The target is a pectinesterase inhibitor domain-containing protein from Ziziphus jujuba: MKPISSVSVPIFACLFLTEFHATNARGLIKKACETSLHKGLCVATLKADRDYKGAKLHDLAEIVLKAATSNGTALRKEVEQLLKERTDTSVESALKDCKENYNDAVSQLEKSKQALENKRYNVVNTWVTAAMNDADSCEQGFKEQADKDSTIAQKTFIFGQLCSAVLAVTNKAAAGATVSV

The starting binder is an antibody Fv: VH: DVQLQESGPSLVKPSQTLSLTCSVTGDSIERHRLSWIRKFPGNRLEYMGYVNSFEITDYNPSLKSRISITRDTSKNQYYLDLNSVTTEDTATYYCANGGLQYWGQGTLVTVSA VL: DIVLTQSPATLSVTPGNSVSLSCRASQSVGRKLHWYQQKSHESPRLLIKYASTRLSGIPSRFRGRGRGTRFRLSINSVETEDFGMYFCQQSKQLPLTFGGGTKLEIK

Modelled complex:
């Protein structure tokens, strides 16, 4: 009595190929996030977008830049909403400064997107670094006011982590584009 | 209260590396950005660069690859290295926080043979 | 780089009089223009951030205004402690840049 395992070979081969592709994609994500100070967030961000499967390093840079842009845009909206809530005068000043900083940061990430589409990786690096600087300026404004509300500060730190991941992945994509001879 | 203090040699010979330390007291540097600024004879201020809490650096293009800014969170210190100095690097060097609100006292560094 | 041009280079004033210092940017910096005072043998002191926001402890006689490329720092009824150097600084674009300074001196 012999098992008829050959009938299930196509199903097993399909499952094996799916695992092989997932393993390869995870290897590329690990390489892309290698220099990130916060690798866990970098990896989680890339895995959260299903386009990571079959992606090249350039595509991974686009994915993490999209995530950073979405995060910064949400923060800008939150700052705007907090301003409408008629906060105390000192907090209002810090929020107005943050509004300007997040407006600039989002604009810089949009310029980064355009630069990335044209594979101008050095330009991407410049704009993303500028966006990080603007976010830091917002957080500093709250520390200067001795503000106990750290919600914006905590979310700004996460935004900074995402921007740092964009830089790490973009640098890996740039290295792959300049034939390493 | 947060305080910053520069330390290092006051005299450096041309072609050597200028190395300065910024010591921070009153708060941890882990989540902070720090900038280095210098003031030349004649009162011109020049932003040199920063290192942030993610260890991302930004350097003034005028300093090209001569500059390195690093930190050690376990010592609560930041470092400036400026390679291949000339007499034109003679200046008072300051460290300052990210918003350039808190400044060290400054240290005069003279570059001469 | 964004160039900041301060004028005048030197401003002589009798205490009690009012003055206005100018800073012009080579391109728009929005509101991201900041004013510093530096007295002899001291580190720069931030007076005004984001064009018009005085820092805590800065006397109300200091007033900043402007947006875009043209900025002014006003000092109403100058006091003897106000003499020294004044710098503008922009934070809109890296590298950060400073103006050449205005020396405020006793007439």
């Amino acid at each position: 009595m012999k098992p008829i395992s050959s009938v299930s070979v196509p199903i097993f081969a399909c499952l094996f190929l799916t695992e092989f592709h997932a393993t390869n994609a995870r290897g590329l994500i690990k390489k892309a996030c290698e220099t990130s100070l916060h690798k866990g967030l970098c990896v989680a961000t890339l895995k959260a977008d299903r386009d990571y499967k079959g992606a090249k390093l350039h595509d991974l840079a686009e994915i993490v830049l999209k995530a950073a842009t979405s995060n910064g845009t949400a923060l800008r909206k939150e700052v705007e909403q907090l301003l409408k809530e008629r906060t105390d005068t000192s907090v209002e000043s810090a929020l107005k400064d943050c509004k300007e900083n997040y407006n600039d940061a989002v604009s810089q990430l949009e310029k980064s997107k355009q630069a990335l589409e044209n594979k101008r990786y050095n330009v991407v690096n410049t704009w993303v670094t500028a966006a990080m600087n603007d976010a830091d300026s917002c957080e500093q404004g709250f520390k200067e006011q001795a503000d106990k509300d750290s919600t914006i500060a905590q979310k700004t730190f996460i935004f900074g982590q995402l921007c740092s991941a964009v830089l790490a992945v973009t640098n890996k994509a740039a290295a792959g584009a300049t034939v390493s001879v | 209260d947060v305080q910053l203090q520069e330390s290092g040699p006051s005299l450096v010979k041309p072609s050597q590396t200028l190395s300065l330390t910024c010591s921070v007291t009153g708060d941890s540097i882990e989540r902070h950005r720090l900038s280095w600024i210098r003031k030349f004879p004649g009162n011109r201020l020049e932003y040199m660069g920063y290192v942030n809490s993610f260890e991302i650096t930004d350097y003034n293009p005028s300093l090209k690859s001569r500059i390195s800014i690093t930190r050690d969170t376990s010592k609560n210190q930041y470092y400036l290295d400026l390679n291949s100095v000339t007499t034109e690097d003679t200046a008072t060097y300051y460290c300052a926080n990210g918003g350039l609100q808190y400044w060290g006292q400054g240290t005069l560094v003279t570059v001469s043979a | 780089d964004i160039v900041l041009t301060q004028s005048p280079a030197t401003l002589s004033v009798t205490p009690g009089n009012s003055v206005s210092l100018s800073c012009r940017a080579s391109q728009s910096v929005g509101r991201k223009l900041h004013w510093y005072q530096q007295k002899s043998h001291e580190s720069p002191r931030l007076l005004i951030k984001y064009a018009s926001t005085r820092l805590s402890g800065i006397p109300s006689r200091f007033r900043g205004r402007g947006r875009g490329t043209r900025f002014r720092l006003s000092i109403n009824s100058v006091e003897t402690e106000d003499f020294g150097m004044y710098f503008c600084q922009q934070s809109k674009q890296l590298p950060l840049t400073f103006g050449g300074g205005t020396k405020l001196e006793i007439k």

Binder residues are marked HC (heavy chain) or LC (light chain) and numbered sequentially along each chain; unmarked residues belong to the target. All structures and binding outcomes here are computed predictions, not measurements.

The site is mostly helical. An acidic stretch comprising Asp97, Glu100, Asp104 and Asp134 faces LC Arg31, LC Lys32 and LC Lys92, while LC Tyr50 hydrogen-bonds to Asn101. HC Phe54 and HC Ile56 cover a less polar patch around Met132, Phe157 and Leu167. The CDR-H1 loop reaches Asn133, Asp136 and Lys143. Each trial alters the template, meaning the best design so far.

## Trial 1

Relative to the template, HC Ile56→Leu with LC Tyr50→Trp makes the Fv a far poorer predicted binder. In the template, HC Ile56 rests on Met132 and Leu167, and LC Tyr50 lies against Asp97. The variant cannot be placed reliably on the target, so its contacts offer no explanation.

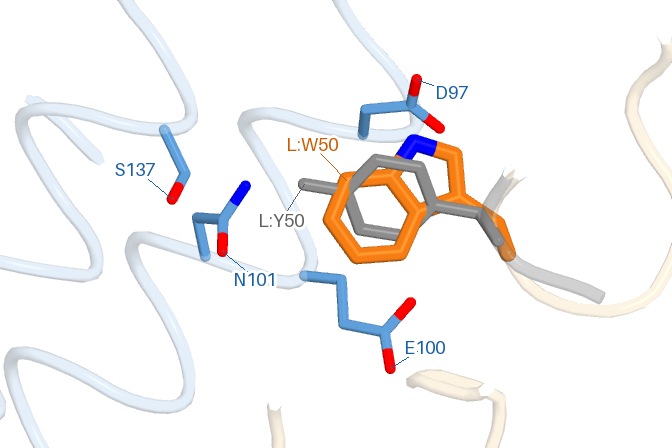
LC Tyr50→Trp overlaid on the template's pose near Asp97 and Asn101, with the old side chain gray, the new one orange and target residues blue. Dashes in these pictures mark polar contacts in a single prediction; only those that persist from model to model count as bonds in the text.

## Trial 2

Given HC Phe54→Trp and LC Tyr50→Leu, the Fv is expected to bind worse. The tryptophan gains contact with Asp136 and a hydrogen bond to the Phe157 backbone, but leaves His38 and Ser164. The leucine still touches Asp97 but cannot hydrogen-bond to Asn101, and LC Arg31 loses its salt bridge to Asp97. Either change could be responsible.

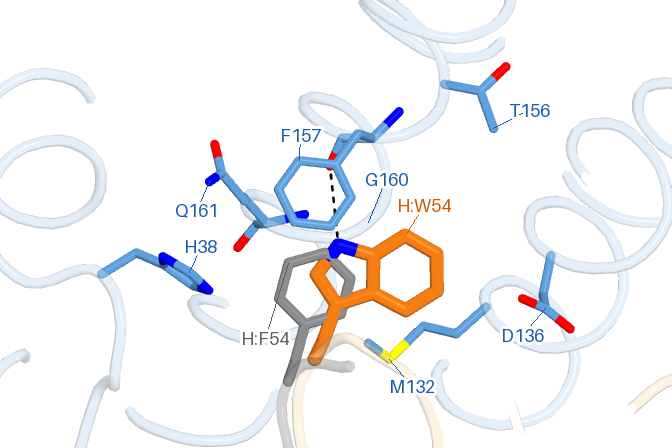
HC Phe54→Trp among His38, Met132, Asp136 and Phe157.

## Trial 3

The Fv with HC Lys in place of Arg at position 33 (HC Arg33→Lys) and HC Gln101→Arg is a stronger predicted hit than the template. The lysine keeps the Asp136 salt bridge and the hydrogen bond to the Asn133 side chain, giving up the one to its backbone. HC Arg101 stays against Glu144 and adds a salt bridge that neutral glutamine cannot form. That pairing may explain the gain, though neither change is tested alone. Both enter the template.

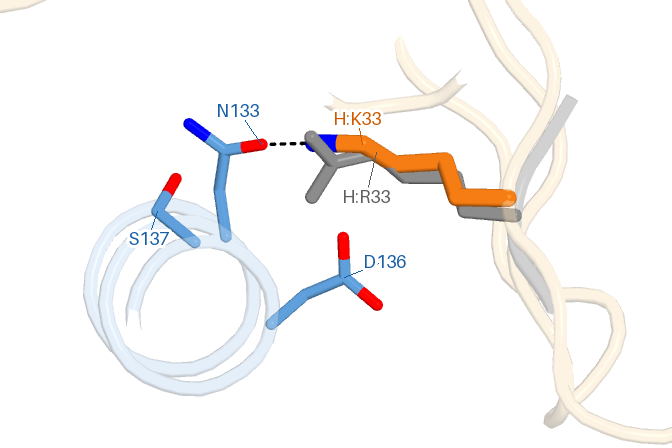
HC Arg33→Lys beside Asn133, Asp136 and Ser137.

## Trial 4

Carrying HC Ser53→Leu and LC Tyr50→Pro, the Fv is severely impaired in predicted binding. The original serine only grazes Leu37 and Phe157, and no dependable pose emerges for the variant. Proline lacks the hydroxyl that bonds to Asn101 and may distort the loop, but this is conjecture.

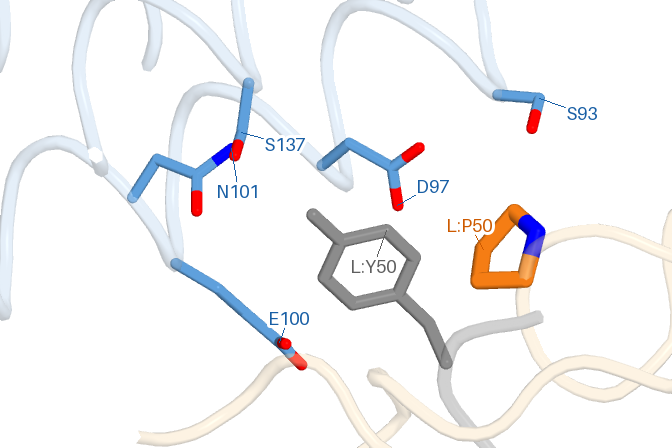
LC Tyr50→Pro with Asp97, Glu100 and Asn101.

## Trial 5

In the model, LC Lys32→Tyr and LC Lys92→Arg leave the Fv much worse at binding. LC Lys32 normally pairs with Asp104 and Asp134 and hydrogen-bonds to Asn101, while LC Lys92 also pairs with Asp104. The variant's placement is uncertain. Since arginine preserves positive charge, the neutral tyrosine is the likelier cause.

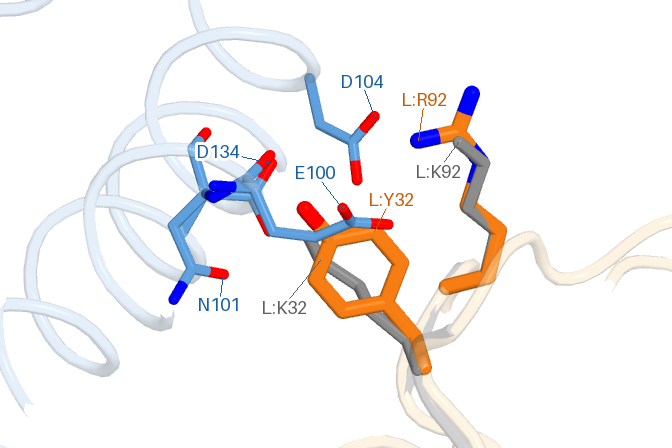
LC Lys32→Tyr and LC Lys92→Arg overlaid on the template's pose near Asp104 and Asp134.

## Trial 6

With HC Arg31→Phe and LC Tyr50→Ala installed, the Fv is predicted to be a greatly inferior binder. The phenylalanine retains contact with Phe157 but loses the backbone hydrogen bond to Lys143. The alanine scarcely reaches Asp97 and drops the Asn101 bond. Salt bridges from HC Arg101 and LC Lys49 to Glu144 also disappear, suggesting a wider disturbance.

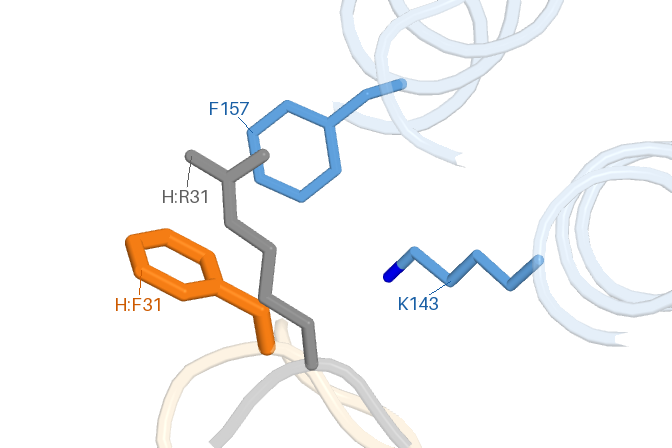
HC Arg31→Phe beside Lys143 and Phe157.

## Trial 7

HC Phe54→Tyr with LC Leu94→Tyr makes the Fv about equivalent to the template in predicted binding. HC Tyr54 preserves the ring's contacts and adds a hydrogen bond to the Phe157 backbone. LC Tyr94 settles against Asn133, which the leucine only brushes, and HC Tyr50 gains a hydrogen bond there. The added contacts bring no evident benefit, and neither change is kept.

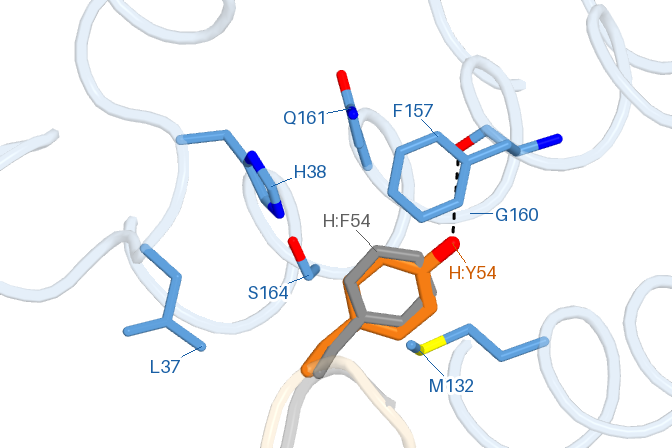
HC Phe54→Tyr among His38, Met132, Phe157 and Ser164.

## Trial 8

If given HC Ile56→His and LC Tyr50→Leu, the Fv is expected to bind less well. Histidine maintains contact with Met132 and Leu167, although its polar ring may suit them poorly. Leucine again forfeits the Asn101 hydrogen bond, and LC Arg31 loses its backbone hydrogen bond to Glu100.

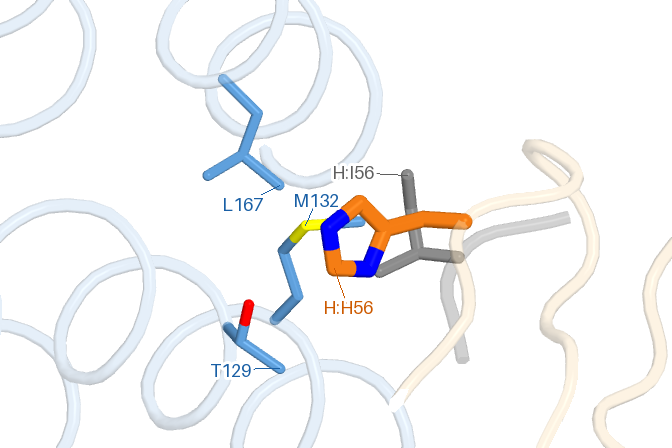
HC Ile56→His near Thr129, Met132 and Leu167.

## Trial 9

With HC His32→Asn and HC Ile56→Val, the Fv is a stronger computed hit than the template. Asparagine hydrogen-bonds to Lys143, which histidine hardly contacts. Valine, smaller than isoleucine but likewise β-branched, still covers Met132 and Leu167. HC Lys33 loses its packing against Asp136, and HC Arg101 its Glu144 salt bridge, so that bridge appears dispensable. The new bond, the smaller side chain or both may outweigh these losses. Both changes are carried forward.

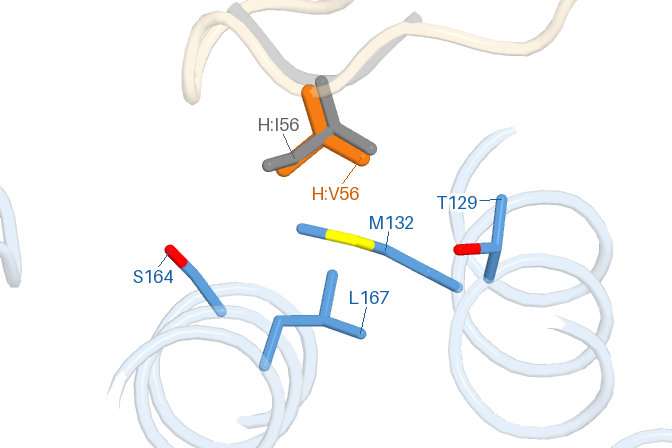
HC Ile56→Val near Met132, Ser164 and Leu167.

## Trial 10

Carrying HC Ser53→Tyr and LC Gly30→Leu, the Fv is heavily impaired in modelled binding. The tyrosine makes fuller contact with Phe157 and hydrogen-bonds to Glu139. The leucine finds no stable partner where glycine skims Glu100, and HC Tyr50 loses its packing against Asn133. These contacts do not readily explain so large a decline; added bulk may strain either loop.

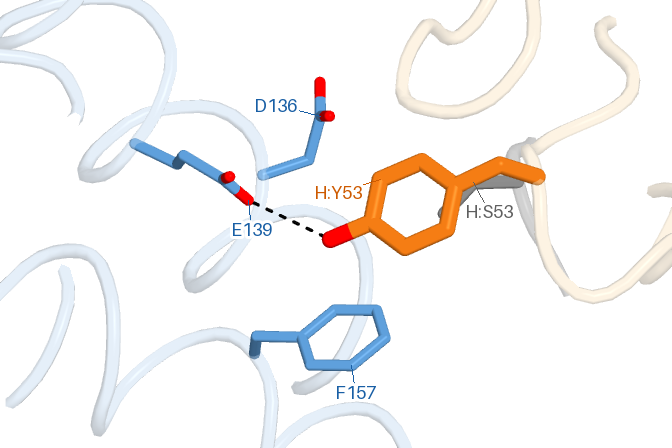
HC Ser53→Tyr with Asp136, Glu139 and Phe157.

## Trial 11

In the model, LC Gly30→Arg and LC Leu94→Phe appear to weaken binding. The new arginine forms salt bridges with Glu100 and Asp104, but neighbouring LC Arg31 loses its own to Asp97 and Glu100, suggesting competition for the same acidic stretch. The phenylalanine fails to hold the leucine's contact with Asn133. Gains elsewhere, including a bridge from LC Lys49 to Asp97, do not compensate.

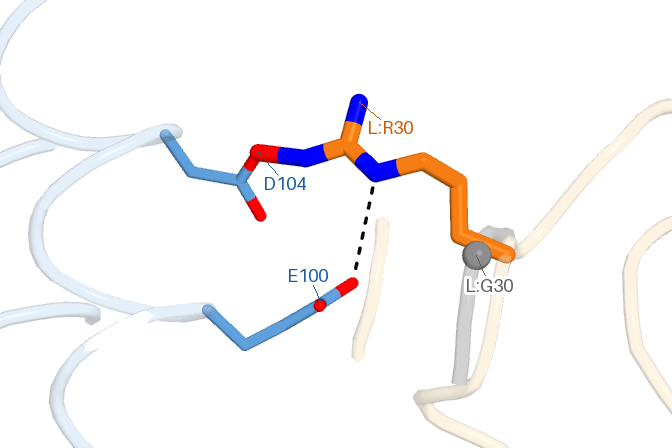
LC Gly30→Arg beside Glu100 and Asp104.

## Trial 12

With HC Phe54→Tyr and LC Tyr50→Asp in place, the Fv is predicted to be an inferior binder. HC Tyr54 makes the same contacts as in trial 7, where it appears tolerated, so suspicion falls on the aspartate. It loses the Asn101 bond and puts negative charge beside Asp97, whose salt bridge with LC Arg31 disappears.

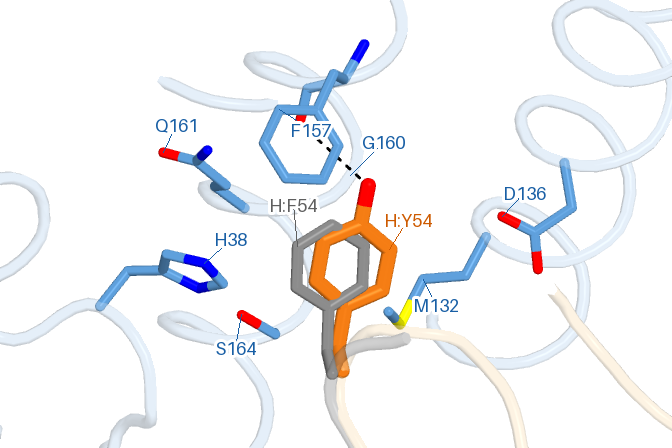
HC Phe54→Tyr among His38, Met132, Phe157 and Gln161.

## Trial 13

Relative to the template, HC Tyr50→Pro with LC Lys92→Met yields a far poorer predicted binder. Proline gives up the tyrosine's packing against Asn133, and uncharged methionine cannot sustain the Asp104 salt bridge. LC Lys32 also loses its packing against Glu100 and Asn101, so the damage plausibly involves both chains.

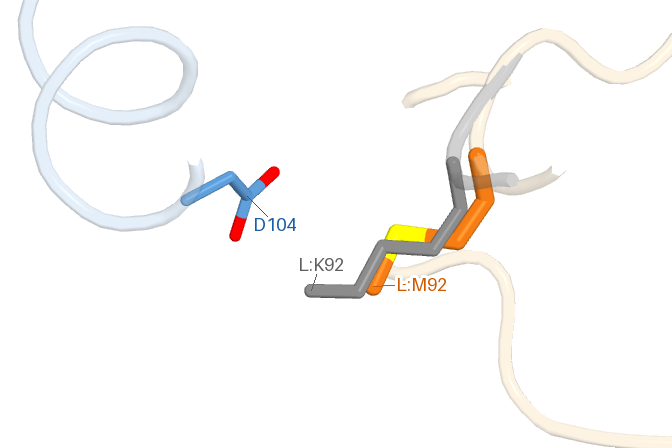
LC Lys92→Met beside Asp104.

## Trial 14

Given HC Tyr50→Val and HC Phe54→Trp, the Fv is expected to bind worse. The short valine only grazes Asn133, and LC Leu94 loses its packing there too. Tryptophan again trades His38 and Ser164 for Asp136 and a bond to the Phe157 backbone. CDR-H1 gains polar contacts, but these apparently cannot replace the lost packing.

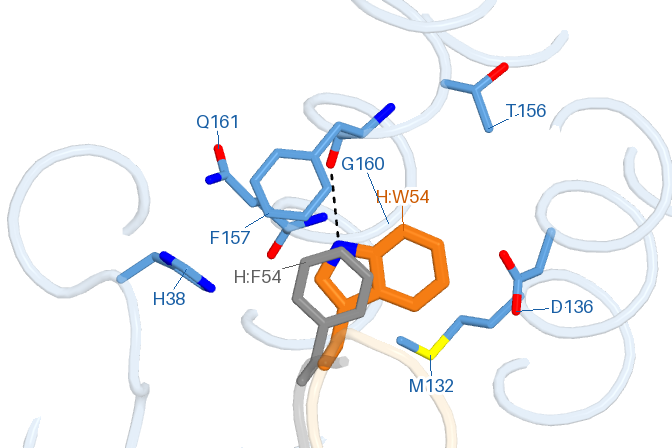
HC Phe54→Trp among His38, Met132, Asp136 and Phe157.

## Trial 15

The Fv with HC Tyr50→Val and LC Leu94→Ile is a weaker predicted hit than the template. Both original side chains rest on Asn133, whereas valine hardly reaches it and isoleucine makes no lasting contact. HC Lys33 exchanges its Asn133 hydrogen bond for an Asp136 salt bridge. Together, these losses suggest that enclosing Asn133 matters.

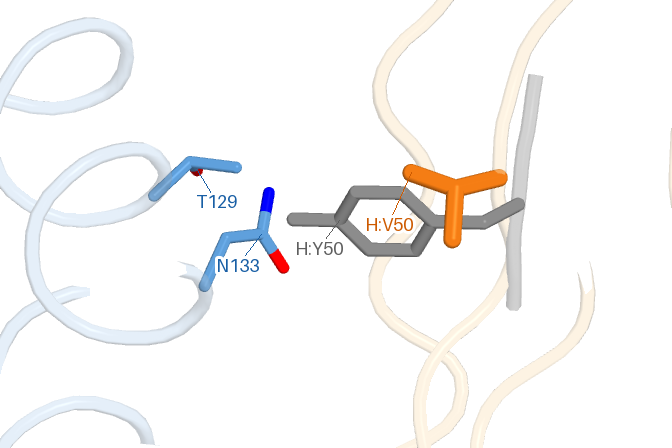
HC Tyr50→Val near Thr129 and Asn133.

## Trial 16

Carrying HC Arg31→Tyr and HC Tyr50→Arg, the Fv is impaired in computed binding. HC Tyr31 stays against Phe157 but, like phenylalanine earlier, loses the backbone bond to Lys143. HC Arg50 hydrogen-bonds to Asn133 and pairs with Asp136, while HC Lys33 loses its Asn133 bond. The new arginine may therefore partly displace an existing interaction.

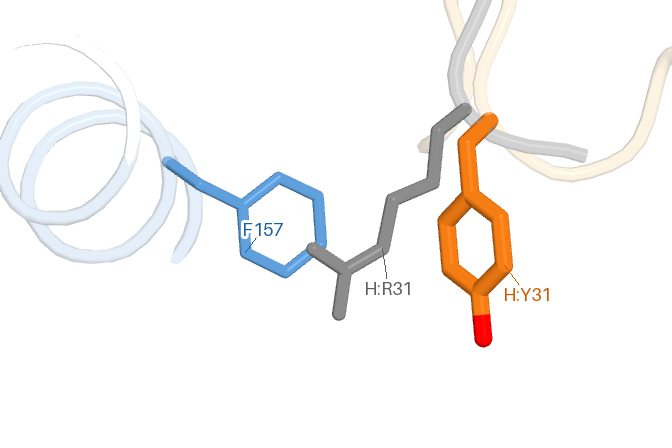
HC Arg31→Tyr beside Phe157.

## Trial 17

In the model, LC Arg31→Phe and LC Lys49→Met leave the Fv far worse at binding. The first change removes salt bridges to Asp97 and Glu100, and the second reduces the Glu144 bridge to simple packing. LC Tyr50 shifts its hydrogen bond from Asn101 to Asp97. Loss of positive charge opposite an acidic surface is the probable cause.

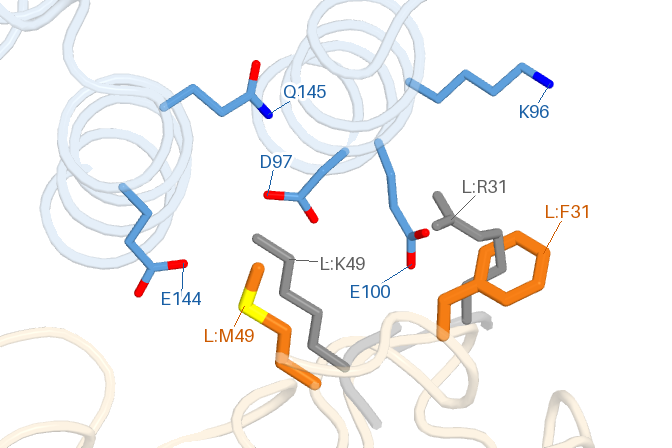
LC Arg31→Phe and LC Lys49→Met with Asp97, Glu100 and Glu144.

## Final design and target preferences

The best predicted binder combines HC His32→Asn, HC Arg33→Lys, HC Ile56→Val and HC Gln101→Arg, from trials 3 and 9: VH: DVQLQESGPSLVKPSQTLSLTCSVTGDSIERNKLSWIRKFPGNRLEYMGYVNSFEVTDYNPSLKSRISITRDTSKNQYYLDLNSVTTEDTATYYCANGGLRYWGQGTLVTVSA VL: DIVLTQSPATLSVTPGNSVSLSCRASQSVGRKLHWYQQKSHESPRLLIKYASTRLSGIPSRFRGRGRGTRFRLSINSVETEDFGMYFCQQSKQLPLTFGGGTKLEIK

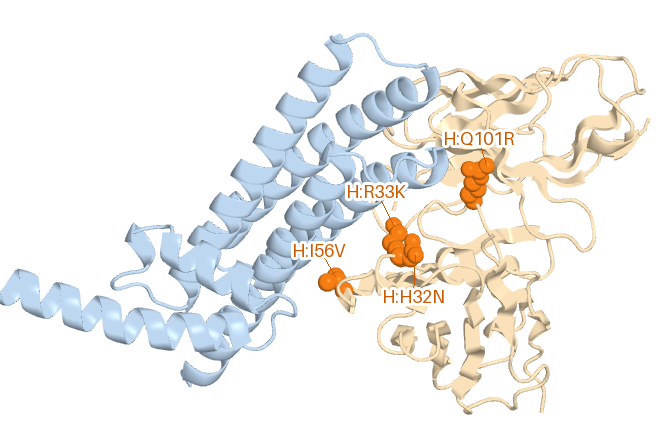
The final complex, with the target pale blue, the binder pale orange and side chains that differ from the start as orange spheres.

This design is predicted to bind better than the starting Fv, with a confidently modelled interface. Because changes come in pairs, preferences at single positions remain inferences.

The predictions favor positive side chains at LC 31, LC 32, LC 49 and LC 92, facing the target's acidic residues. They also favor LC Tyr50, which lies on Asp97 and bonds to Asn101; every variant replacing it fares worse. The Met132 patch suits phenylalanine, or apparently tyrosine, at HC 54 and a compact valine at HC 56. Asn133 is best surrounded by HC Lys33, HC Tyr50 and LC Leu94, with tyrosine seemingly tolerated at LC 94. HC Arg31 and HC Asn32 supply hydrogen bonds to Lys143, and HC Arg101 rests on Glu144.

The predictions disfavor designs that neutralize the light chain's basic residues, put an acid beside Asp97, or carry tryptophan at HC 54, an aromatic ring at HC 31, or bulk at HC 53 or LC 30. Overall, they favor modest heavy-chain changes that preserve the light chain's charge pairing and the packing around Met132 and Asn133.